# Fitting an antibody to a mixed aromatic and basic surface of HDP-1P

A site that mixes exposed aromatic rings with lysines and backbone polar groups poses a chemical problem: a binder must cover the nonpolar surface while leaving polar atoms with either water or a new partner. Basic phospholipase A2 chain HDP-1P, from Vipera nikolskii, presents such a site to the antibody Fv examined here.

Target sequence: NLFQFAKMINGKLGAFSVWNYISYGCYCGWGGQGTPKDATDRCCFVHDCCYGRVRGCNPKLAIYAYSFKKGNIVCGKNNGCLRDICECDRVAANCFHQNQNTYNKNYKFLSSSRCRQTSEQC

Starting design: VH: QVQLVQSGAEVKKPGASVKVSCKASGYNSPFYLSHWVRQAPGQGLEWMGRILFLLGETKYAPRLQDRVTMTRDTSTSTVYMELSSLRSEDTAVYYCAREQPTKRKLSFVWGQGTTVTVSS VL: DVVMTQSPLSLPVTLGQPASISCKSSQSLQYGNQVVFLNWFQQRPGQSPRRLIYKVSTRDSGVPDRFSGSGSGTDFTLKISRVEAEDVGVYYCMQSDFPPHTFGQGTRLEIK

Modelled complex:
């Protein structure tokens, strides 16, 4: 669920870090449109696409098993849609971590007018 | 529209503690920061700290960090600020404020304020 | 701590005339071309503060377009193009880029 995803982000990137991704670029936070602005925004685009492929669970509410081992997010014993959601979240949290060097504050709370290019397909 | 309602005025003696509550009415997404800001009589605004409501993580102003504790209750959508070892210079109006993203905007809403008077 | 310094501290203005309030930070809030999280708040007599502007120049919902913000680096400005009676109050800038978040000392706007 979103609480678990927020914990993954803060576990990888540090306290309060999830705040930096709640409304970023064209795809982070609220569902999106247009072309992803940068690598971080593309993490969110891919995450949105990942959630869109999940059937049988609500990704925002479903509780899956996961843990941190040696600083790595490890999805635990999950079946069906729970496994898929956990992998979506794990990949996104790692993606944010891998791309922190290019994180751009200019894209926080970006105007929707900056997202009016043709929407990228999943 | 979210409204923030704070607990009532308090009169305290030096050395006591005070705990102020701040409860939201209306729409309640858990994705927000709650700030506490105080204003001594005739003075400007002083930021005391913030709490990330979803996870309960806190950051305090260094001047106050040994005396302030911020907590939240997810079941009641309520945040709390407790200030211990009160001094007369802690006499102030204490405000909560909520910083919350809404559809590509960043909302910032203040409570009505809670007057805390510290007198011997 | 980043110190925010406002000027003037007192600003008498004739109705209908423009007003300008300066806010300077003790260190640059700017990294490269990235936006600064510089806010402006209005506190009317006897009321809680209200945010007018965030991210230097983004007007909050319901804020009249006569209010505008600008600036970069260490120097930031709030302008009111035509002062109205309801604009009386104290105006504060605040930076939220570097904890602890810090306010300017306030500028009292009065109608003369």
């Amino acid at each position: 669920n979103l609480f678990q995803f927020a914990k993954m982000i803060n576990g990888k990137l540090g306290a309060f870090s999830v705040w930096n991704y709640i409304s970023y670029g064209c795809y982070c936070g609220w569902g999106g449109q247009g072309t992803p602005k940068d690598a971080t925004d593309r993490c969110c685009f891919v995450h949105d696409c990942c959630y869109g492929r999940v059937r049988g669970c609500n990704p925002k509410l479903a509780i899956y098993a996961y843990s941190f081992k040696k600083g790595n997010i490890v999805c635990g014993k999950n079946n069906g849609c729970l496994r898929d959601i956990c992998e979506c979240d794990r990949v996104a949290a790692n993606c944010f971590h891998q791309n922190q060097n290019t994180y751009n504050k200019n894209y926080k709370f970006l105007s929707s007018s900056r997202c009016r290019q043709t929407s990228e397909q999943c | 529209q979210v409204q923030l309602v704070q607990s009532g005025a308090e009169v305290k003696k030096p050395g006591a503690s005070v705990k102020v509550s701040c409860k939201a009415s209306g729409y309640n997404s858990p994705f927000y920061l709650s700030h506490w800001v105080r204003q001594a009589p005739g003075q400007g605004l002083e930021w005391m700290g913030r709490i990330l409501f979803l996870l309960g993580e806190t950051k305090y102003a260094p001047r106050l960090q040994d005396r302030v504790t911020m907590t939240r209750d997810t079941s009641t959508s309520t945040v709390y600020m407790e200030l211990s070892s009160l001094r007369s210079e802690d006499t102030a109006v204490y405000y909560c404020a909520r910083e919350q993203p809404t559809k590509r905007k960043l909302s910032f809403v203040w409570g009505q304020g809670t007057t805390v008077t510290v007198s011997s | 701590d980043v110190v925010m310094t406002q000027s003037p501290l007192s600003l008498p203005v004739t109705l209908g005339q423009p007003a300008s309030i300066s806010c300077k930070s003790s260190q640059s809030l700017q990294y490269g071309n990235q936006v600064v999280f510089l806010n402006w708040f209005q506190q009317r007599p006897g009321q809680s503060p209200r945010r007018l502007i965030y991210k230097v120049s983004t007007r909050d919902s319901g804020v009249p377009d006569r209010f505008s913000g600008s600036g970069s680096g260490t120097d930031f400005t709030l302008k009111i193009s035509r002062v109205e009676a309801e604009d009386v109050g104290v105006y504060y800038c605040m930076q939220s880029d570097f904890p602890p978040h810090t306010f300017g000392q306030g500028t009292r706007l009065e109608i003369k």

All structures and rankings here come from computation, and none reflects a measured affinity. Numbering is sequential along each chain rather than by an antibody convention. Binder residues are labelled heavy or light, and unlabelled residues belong to the target.

In the starting model, the heavy chain covers Leu2, Phe3, Phe16, Trp19 and Ile22, while the light chain meets the stretch around Lys105 and Phe109. Each design is made from, and compared with, the best design so far.

## 1. Heavy position 99

Swapping heavy glutamate 99 to asparagine leaves the ranking about the same. Both side chains, in CDR-H3, rest against Trp19, which suggests that this contact does not need a negative charge. The starting design stays in place.

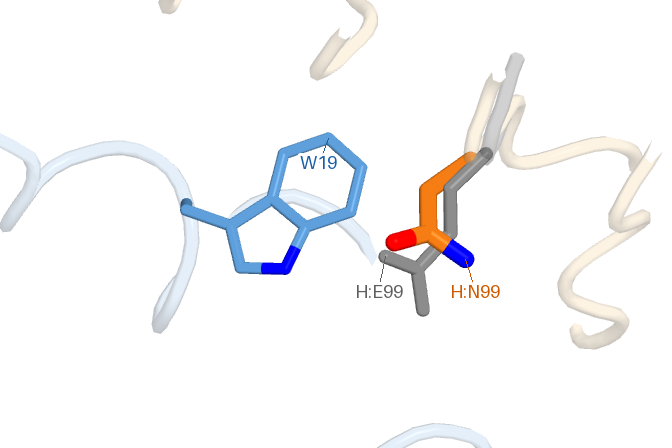
Heavy glutamate 99 to asparagine beside Trp19, with the old side chain gray, the new one orange and target residues blue. Dashes in these pictures mark polar contacts in a single prediction; the text follows the consensus of the predictions, so the two can differ.

## 2. Heavy positions 57 and 102, light position 97

This design combines heavy glutamate 57 to leucine, heavy threonine 102 to tyrosine and light aspartate 97 to glutamine, and it ranks far worse. Heavy Leu57 still touches Ala15 and Phe16 but cannot make glutamate's hydrogen bonds to Asn10 and the Phe16 backbone. Light Gln97 gives up the salt bridge to Lys105. These polar losses plausibly outweigh the new packing of heavy Tyr102 against Trp30, although their shares cannot be separated.

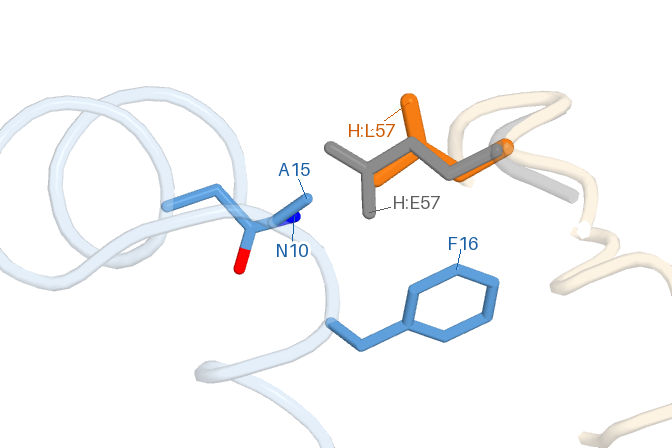
Heavy glutamate 57 to leucine, with Asn10, Ala15 and Phe16.

## 3. Heavy positions 50, 52 and 103, light position 35

With heavy arginine 50 to tryptophan, heavy leucine 52 to phenylalanine, heavy lysine 103 to phenylalanine and light valine 35 to aspartate, predicted affinity decreases sharply. Heavy Trp50 and heavy Phe52 both meet Phe16, and the latter also reaches Val18 and Trp19, but heavy Leu33 loses Phe16. Heavy Phe103 only grazes Trp30, while light Asp35 shifts its packing from Lys105 to Asn106. Aromatic crowding and the lost lysine contact are both possible causes.

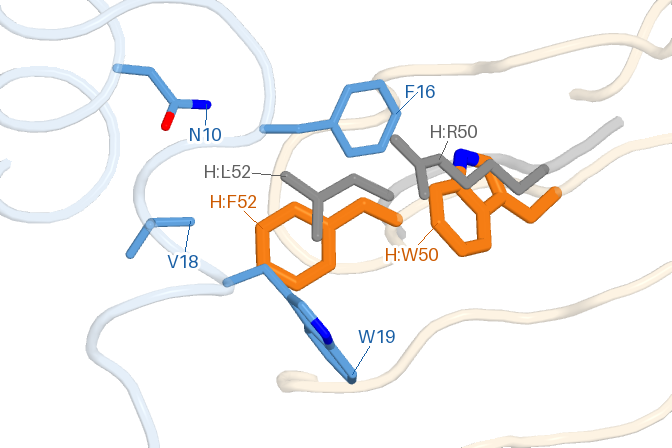
Heavy leucine 52 to phenylalanine and heavy arginine 50 to tryptophan, near Phe16, Val18 and Trp19.

## 4. Heavy position 54

Changing heavy leucine 54 to isoleucine gives a design that ranks slightly higher. This CDR-H2 residue lies against Phe3 in either form, so the different branching may simply adjust the fit. Elsewhere, heavy Pro101 gains contact with Ser23. This becomes the best design so far.

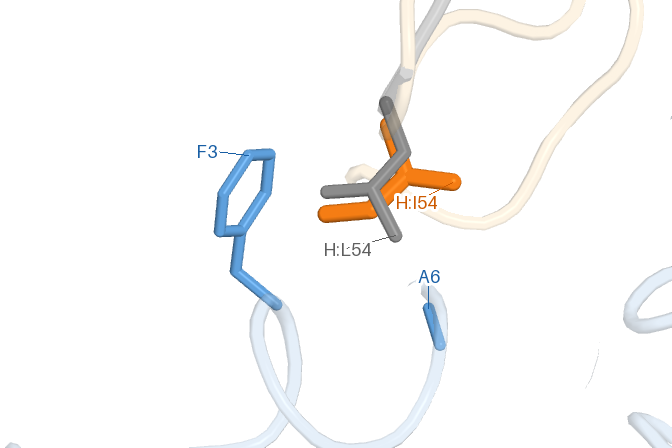
Heavy leucine 54 to isoleucine, beside Phe3 and Ala6.

## 5. Heavy position 99 alongside heavy Ile54

Heavy glutamate 99 to asparagine, repeated on the new background, scores about level. The Trp19 contact persists, and surrounding changes appear to balance: heavy Leu52 gains Trp19, for example, while heavy Leu55 loses Lys7. The swap is not kept.

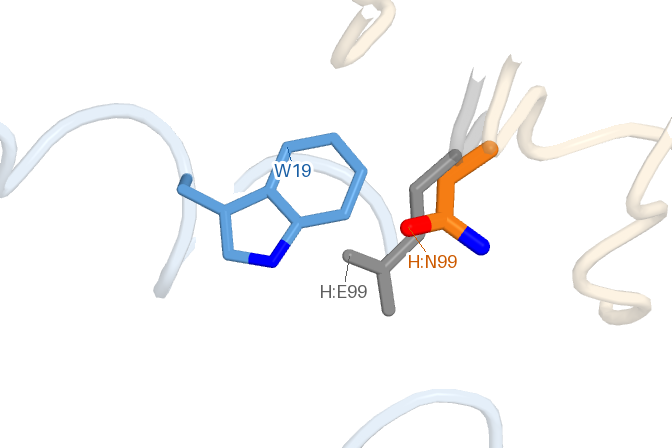
Heavy glutamate 99 to asparagine, next to Trp19.

## 6. Heavy positions 31 and 102, light position 33

Together, heavy phenylalanine 31 to leucine, heavy threonine 102 to valine and light asparagine 33 to aspartate are predicted to improve binding. In CDR-H1, heavy Leu31 holds Leu2 and Ile22 with less bulk, and heavy Ile54 now reaches Leu2 and Ala6. Light Asp33 makes a backbone hydrogen bond to Asn106, whereas heavy Val102 has no lasting target contact. Closer seating on the target's first helix is a reasonable explanation, though no swap is isolated. All three carry forward.

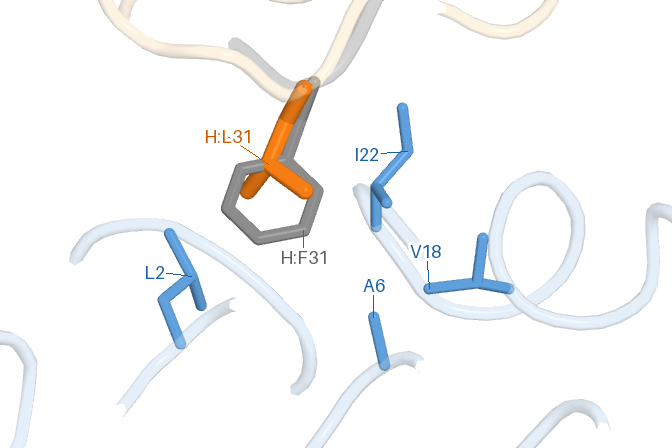
Heavy phenylalanine 31 to leucine, among Leu2, Ala6, Val18 and Ile22.

## 7. Heavy position 30

The swap of heavy proline 30 to isoleucine makes little difference to the ranking. Proline touches Leu2 and Phe3, while isoleucine finds no stable partner. New contacts from heavy Arg104 to Trp30 and Ser112 may compensate, or the proline's packing may contribute little. Proline stays.

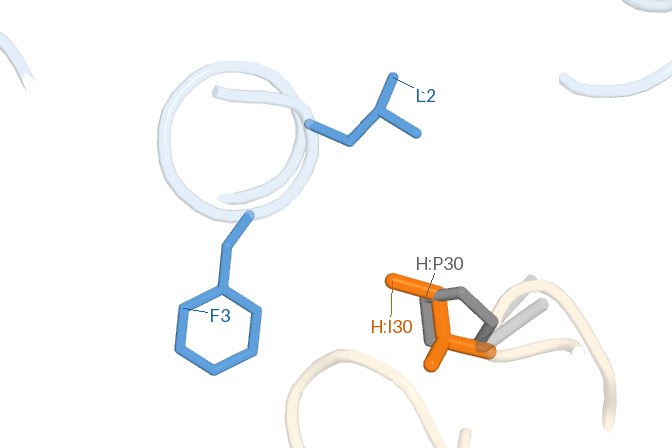
Heavy proline 30 to isoleucine, with Leu2 and Phe3.

## 8. Heavy positions 99 and 104, light positions 31 and 56

A design carrying heavy glutamate 99 to asparagine, heavy arginine 104 to glycine, light tyrosine 31 to lysine and light valine 56 to threonine scores slightly above the best design so far. Heavy Arg104 hydrogen-bonds to the backbone of Tyr24, Gly25, Cys28 and Trp30, whereas glycine only brushes the target. Heavy Asn99 keeps Trp19, and neither light position makes steady contact before or after. The contacts do not explain the gain. All four swaps are kept.

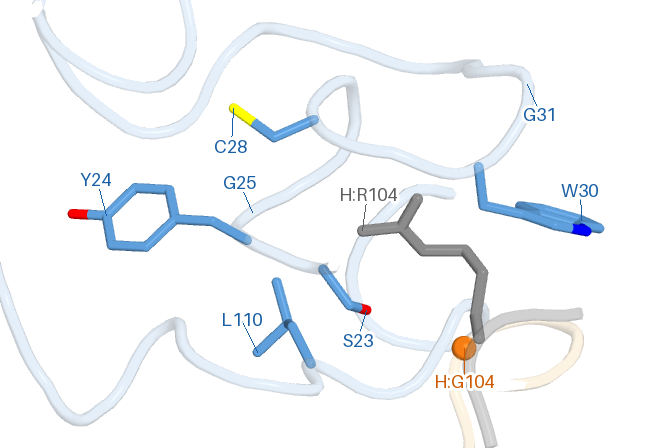
Heavy arginine 104 to glycine, near Tyr24, Gly25, Cys28 and Trp30.

## 9. Heavy positions 50, 52, 54 and 104

The heavy-chain swaps arginine 50 to leucine, leucine 52 to tyrosine, isoleucine 54 to valine and glycine 104 to leucine leave predicted affinity essentially unchanged. Heavy Tyr52 and heavy Val54 retain their predecessors' partners, heavy Leu50 loses Phe16, and heavy Leu104 picks up Ser112. An aromatic ring at heavy position 52 thus seems tolerable in this combination, which is not adopted.

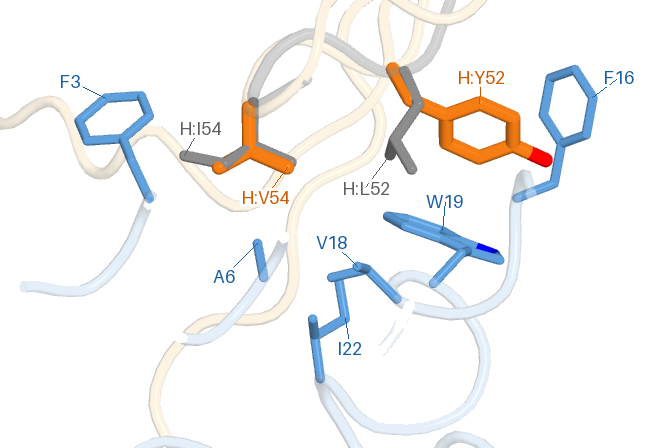
Heavy isoleucine 54 to valine and heavy leucine 52 to tyrosine, with Phe3, Ala6, Phe16 and Trp19.

## 10. Heavy positions 54 and 104, light positions 34 and 56

Here heavy isoleucine 54 to leucine, heavy glycine 104 to arginine and light threonine 56 to valine, all reversions, join light glutamine 34 to glutamate. The design ranks lower. Heavy Leu54 trades Ala6 for Leu2, and heavy Arg104 bonds to the Gly25 backbone. Light Glu34 stays against Lys105 but loses the hydrogen bond to its backbone, probably because a carboxylate cannot donate one as an amide does. That loss may contribute, but the reversions confound it.

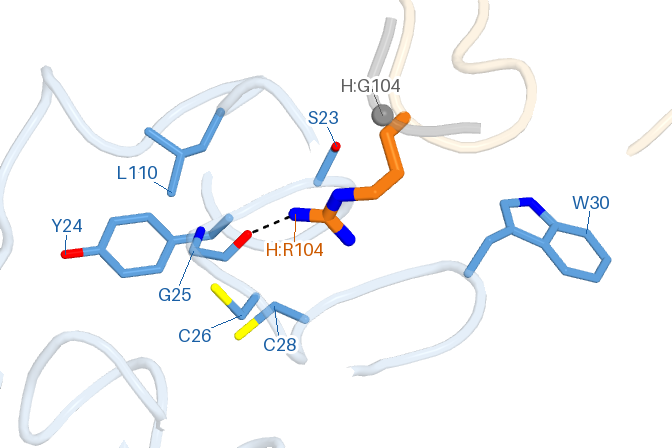
Heavy glycine 104 to arginine, near Gly25, Cys26 and Trp30.

## 11. Heavy position 104, light positions 60 and 101

After heavy glycine 104 to lysine, light aspartate 60 to alanine and light histidine 101 to asparagine, the ranking hardly moves. Heavy Lys104 bonds to the Cys26 backbone and touches Trp30 and Ser112, while both light positions remain without steady contact. Heavy Glu57 loses its bond to Asn10, perhaps offsetting the additions. The swaps are set aside.

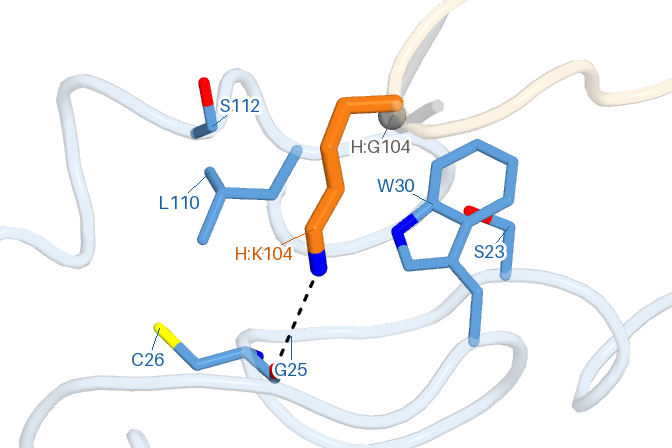
Heavy glycine 104 to lysine, with Cys26, Trp30 and Ser112.

## 12. Heavy position 54 revisited

Reverting heavy isoleucine 54 to leucine alone gives a near tie. Leucine keeps Phe3 and exchanges Ala6 for Leu2. Isoleucine is retained, but its slight advantage in design 4 seems to depend on context, and this reversion alone is unlikely to explain design 10.

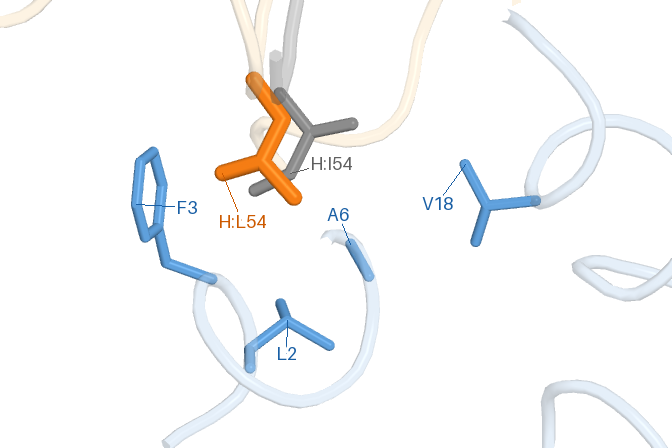
Heavy isoleucine 54 to leucine, beside Leu2, Phe3 and Ala6.

## 13. Heavy position 106

Shortening heavy leucine 106 to valine has no clear effect on predicted binding. Leucine spans Trp19 and Phe109 from CDR-H3, while valine reaches only Phe109. New contacts with Trp30 from heavy Tyr27 and heavy Ser29 may make up the difference. Leucine remains.

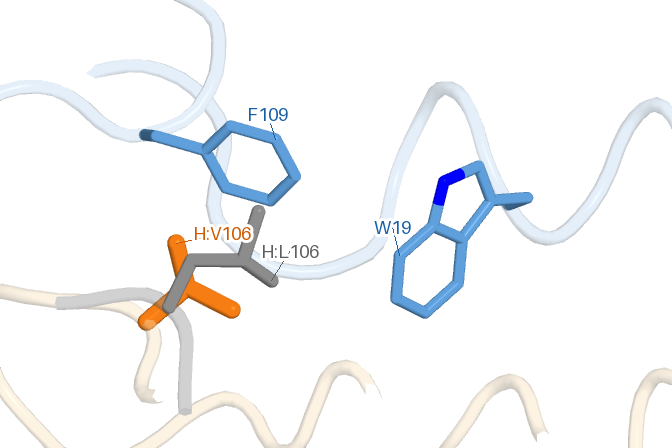
Heavy leucine 106 to valine, with Trp19 and Phe109.

## 14. Heavy positions 57 and 103, light position 97

The combination of heavy glutamate 57 to tryptophan, heavy lysine 103 to glutamine and light aspartate 97 to glutamate is predicted to impair binding. Light Glu97 preserves the Lys105 salt bridge, and heavy Gln103 still meets Trp30. Heavy Trp57 covers Asn10, Ala15 and Phe16 but lacks glutamate's hydrogen bonds. Their loss, shared with design 2, is the likeliest cause, although neither design isolates it.

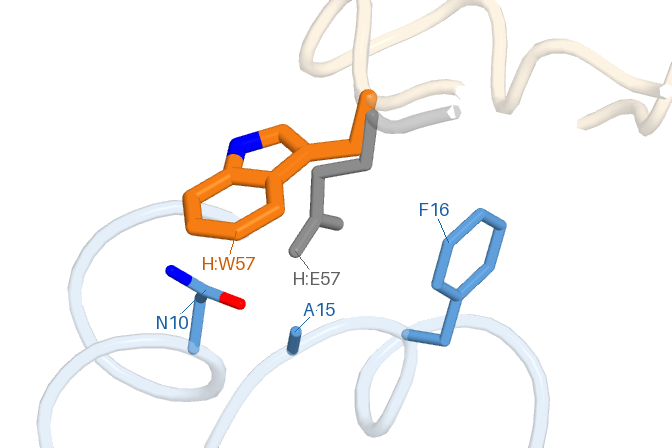
Heavy glutamate 57 to tryptophan, near Asn10, Ala15 and Phe16.

## 15. Light position 35

With light valine 35 to glutamate as its only swap, this design scores below the best design so far. The CDR-L1 residue keeps its backbone hydrogen bonds to Lys105 and Asn106 but no longer packs against Lys105, and heavy Ile54 loses Phe3 and Ala6. An acid near a lysine looks attractive, yet lysine also has a long hydrocarbon stem, which valine probably suits better. Aspartate loses the same packing in design 3.

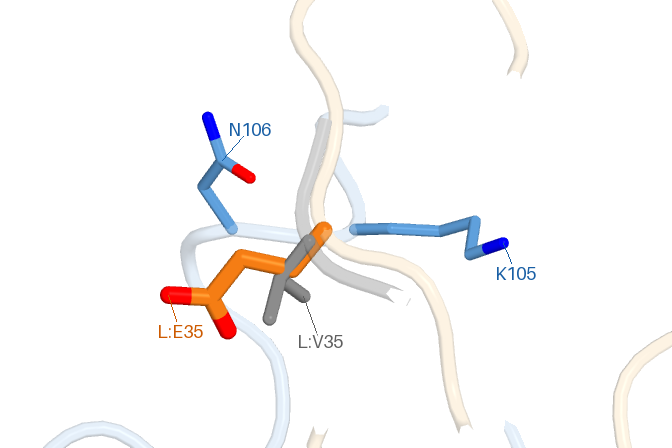
Light valine 35 to glutamate, beside Lys105 and Asn106.

## 16. Heavy position 106 revisited

Swapping heavy leucine 106 to phenylalanine produces a design that ranks worse. The ring still contacts Trp19 and Phe109, but heavy Pro101 loses Trp19 and Ser23, and heavy Leu31 loses Leu2. Since valine is tolerated here, the larger side chain may be pushing its neighbours off the target.

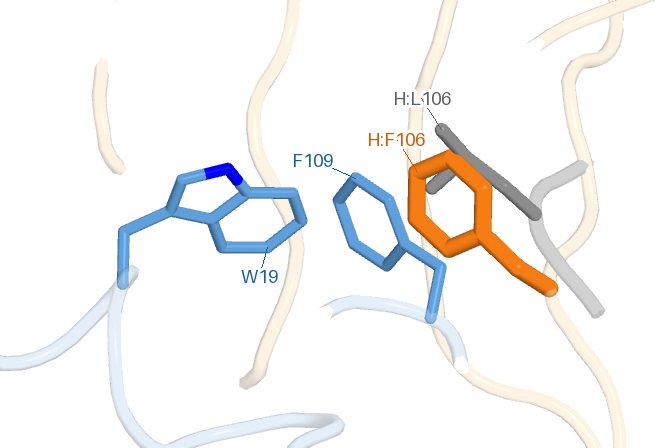
Heavy leucine 106 to phenylalanine, with Trp19 and Phe109.

## 17. Heavy position 101

Changing heavy proline 101 to tyrosine yields about the same rank. Proline sits against Trp19, Ile22, Ser23 and Phe109, whereas tyrosine hydrogen-bonds to Ser23 and leans on Trp30. One set of contacts appears to substitute for the other, and the swap is not kept.

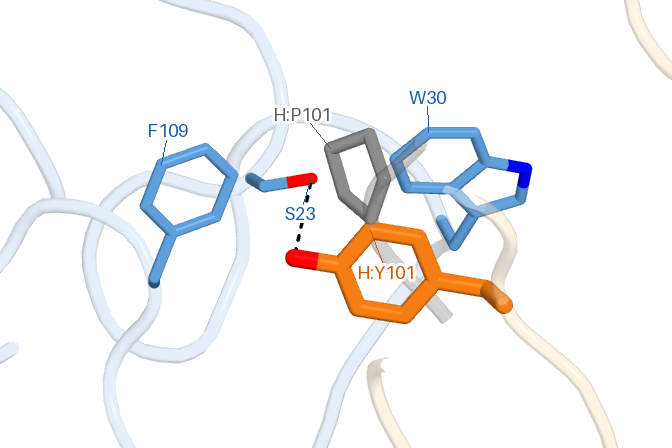
Heavy proline 101 to tyrosine near Ser23, Trp30 and Phe109, with the old binder overlaid on the new pose.

## The best design and what the predictions favor

Design 8 is the best overall, ranking far better than the start with a confidently predicted interface. It differs from the start by heavy Leu31, Ile54, Asn99, Val102 and Gly104, and by light Lys31, Asp33 and Thr56.

Final sequence: VH: QVQLVQSGAEVKKPGASVKVSCKASGYNSPLYLSHWVRQAPGQGLEWMGRILFILGETKYAPRLQDRVTMTRDTSTSTVYMELSSLRSEDTAVYYCARNQPVKGKLSFVWGQGTTVTVSS VL: DVVMTQSPLSLPVTLGQPASISCKSSQSLQKGDQVVFLNWFQQRPGQSPRRLIYKTSTRDSGVPDRFSGSGSGTDFTLKISRVEAEDVGVYYCMQSDFPPHTFGQGTRLEIK

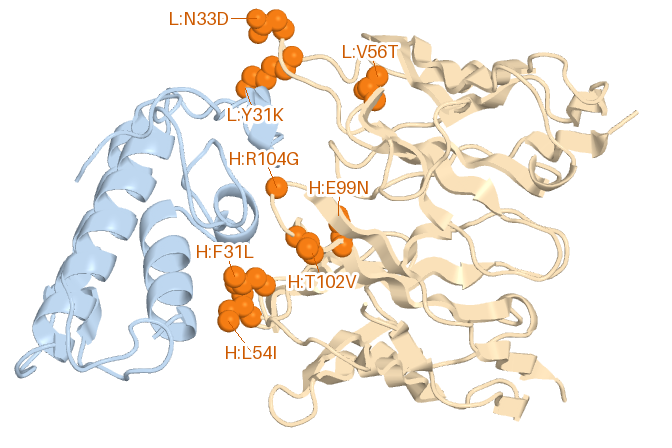
The whole final complex, with the target pale blue, the binder pale orange and side chains that differ from the start as orange spheres.

Over the nonpolar surface, the predictions favor moderately sized aliphatic side chains. Heavy Leu31 covers Leu2 and Ile22, heavy Ile54 and heavy Leu55 cover Phe3 and Ala6, and heavy Leu33 and heavy Leu52 meet Phe16 and Trp19. Heavy Pro101 and heavy Leu106 bridge Trp19 and Phe109. Several of these positions tolerate alternatives, and heavy position 104 appears to need no long side chain.

Around this patch, the favored designs keep a hydrogen-bonding glutamate at heavy position 57. They surround Lys105 with an amide at light position 34, a small nonpolar residue at light position 35 and an acid at light position 97. Of these four preferences, only that at light position 35 rests on an isolated swap. The predictions argue against an acid there, against phenylalanine at heavy position 106, and against giving up the polar contacts of heavy Glu57 and light Asp97 for more nonpolar bulk.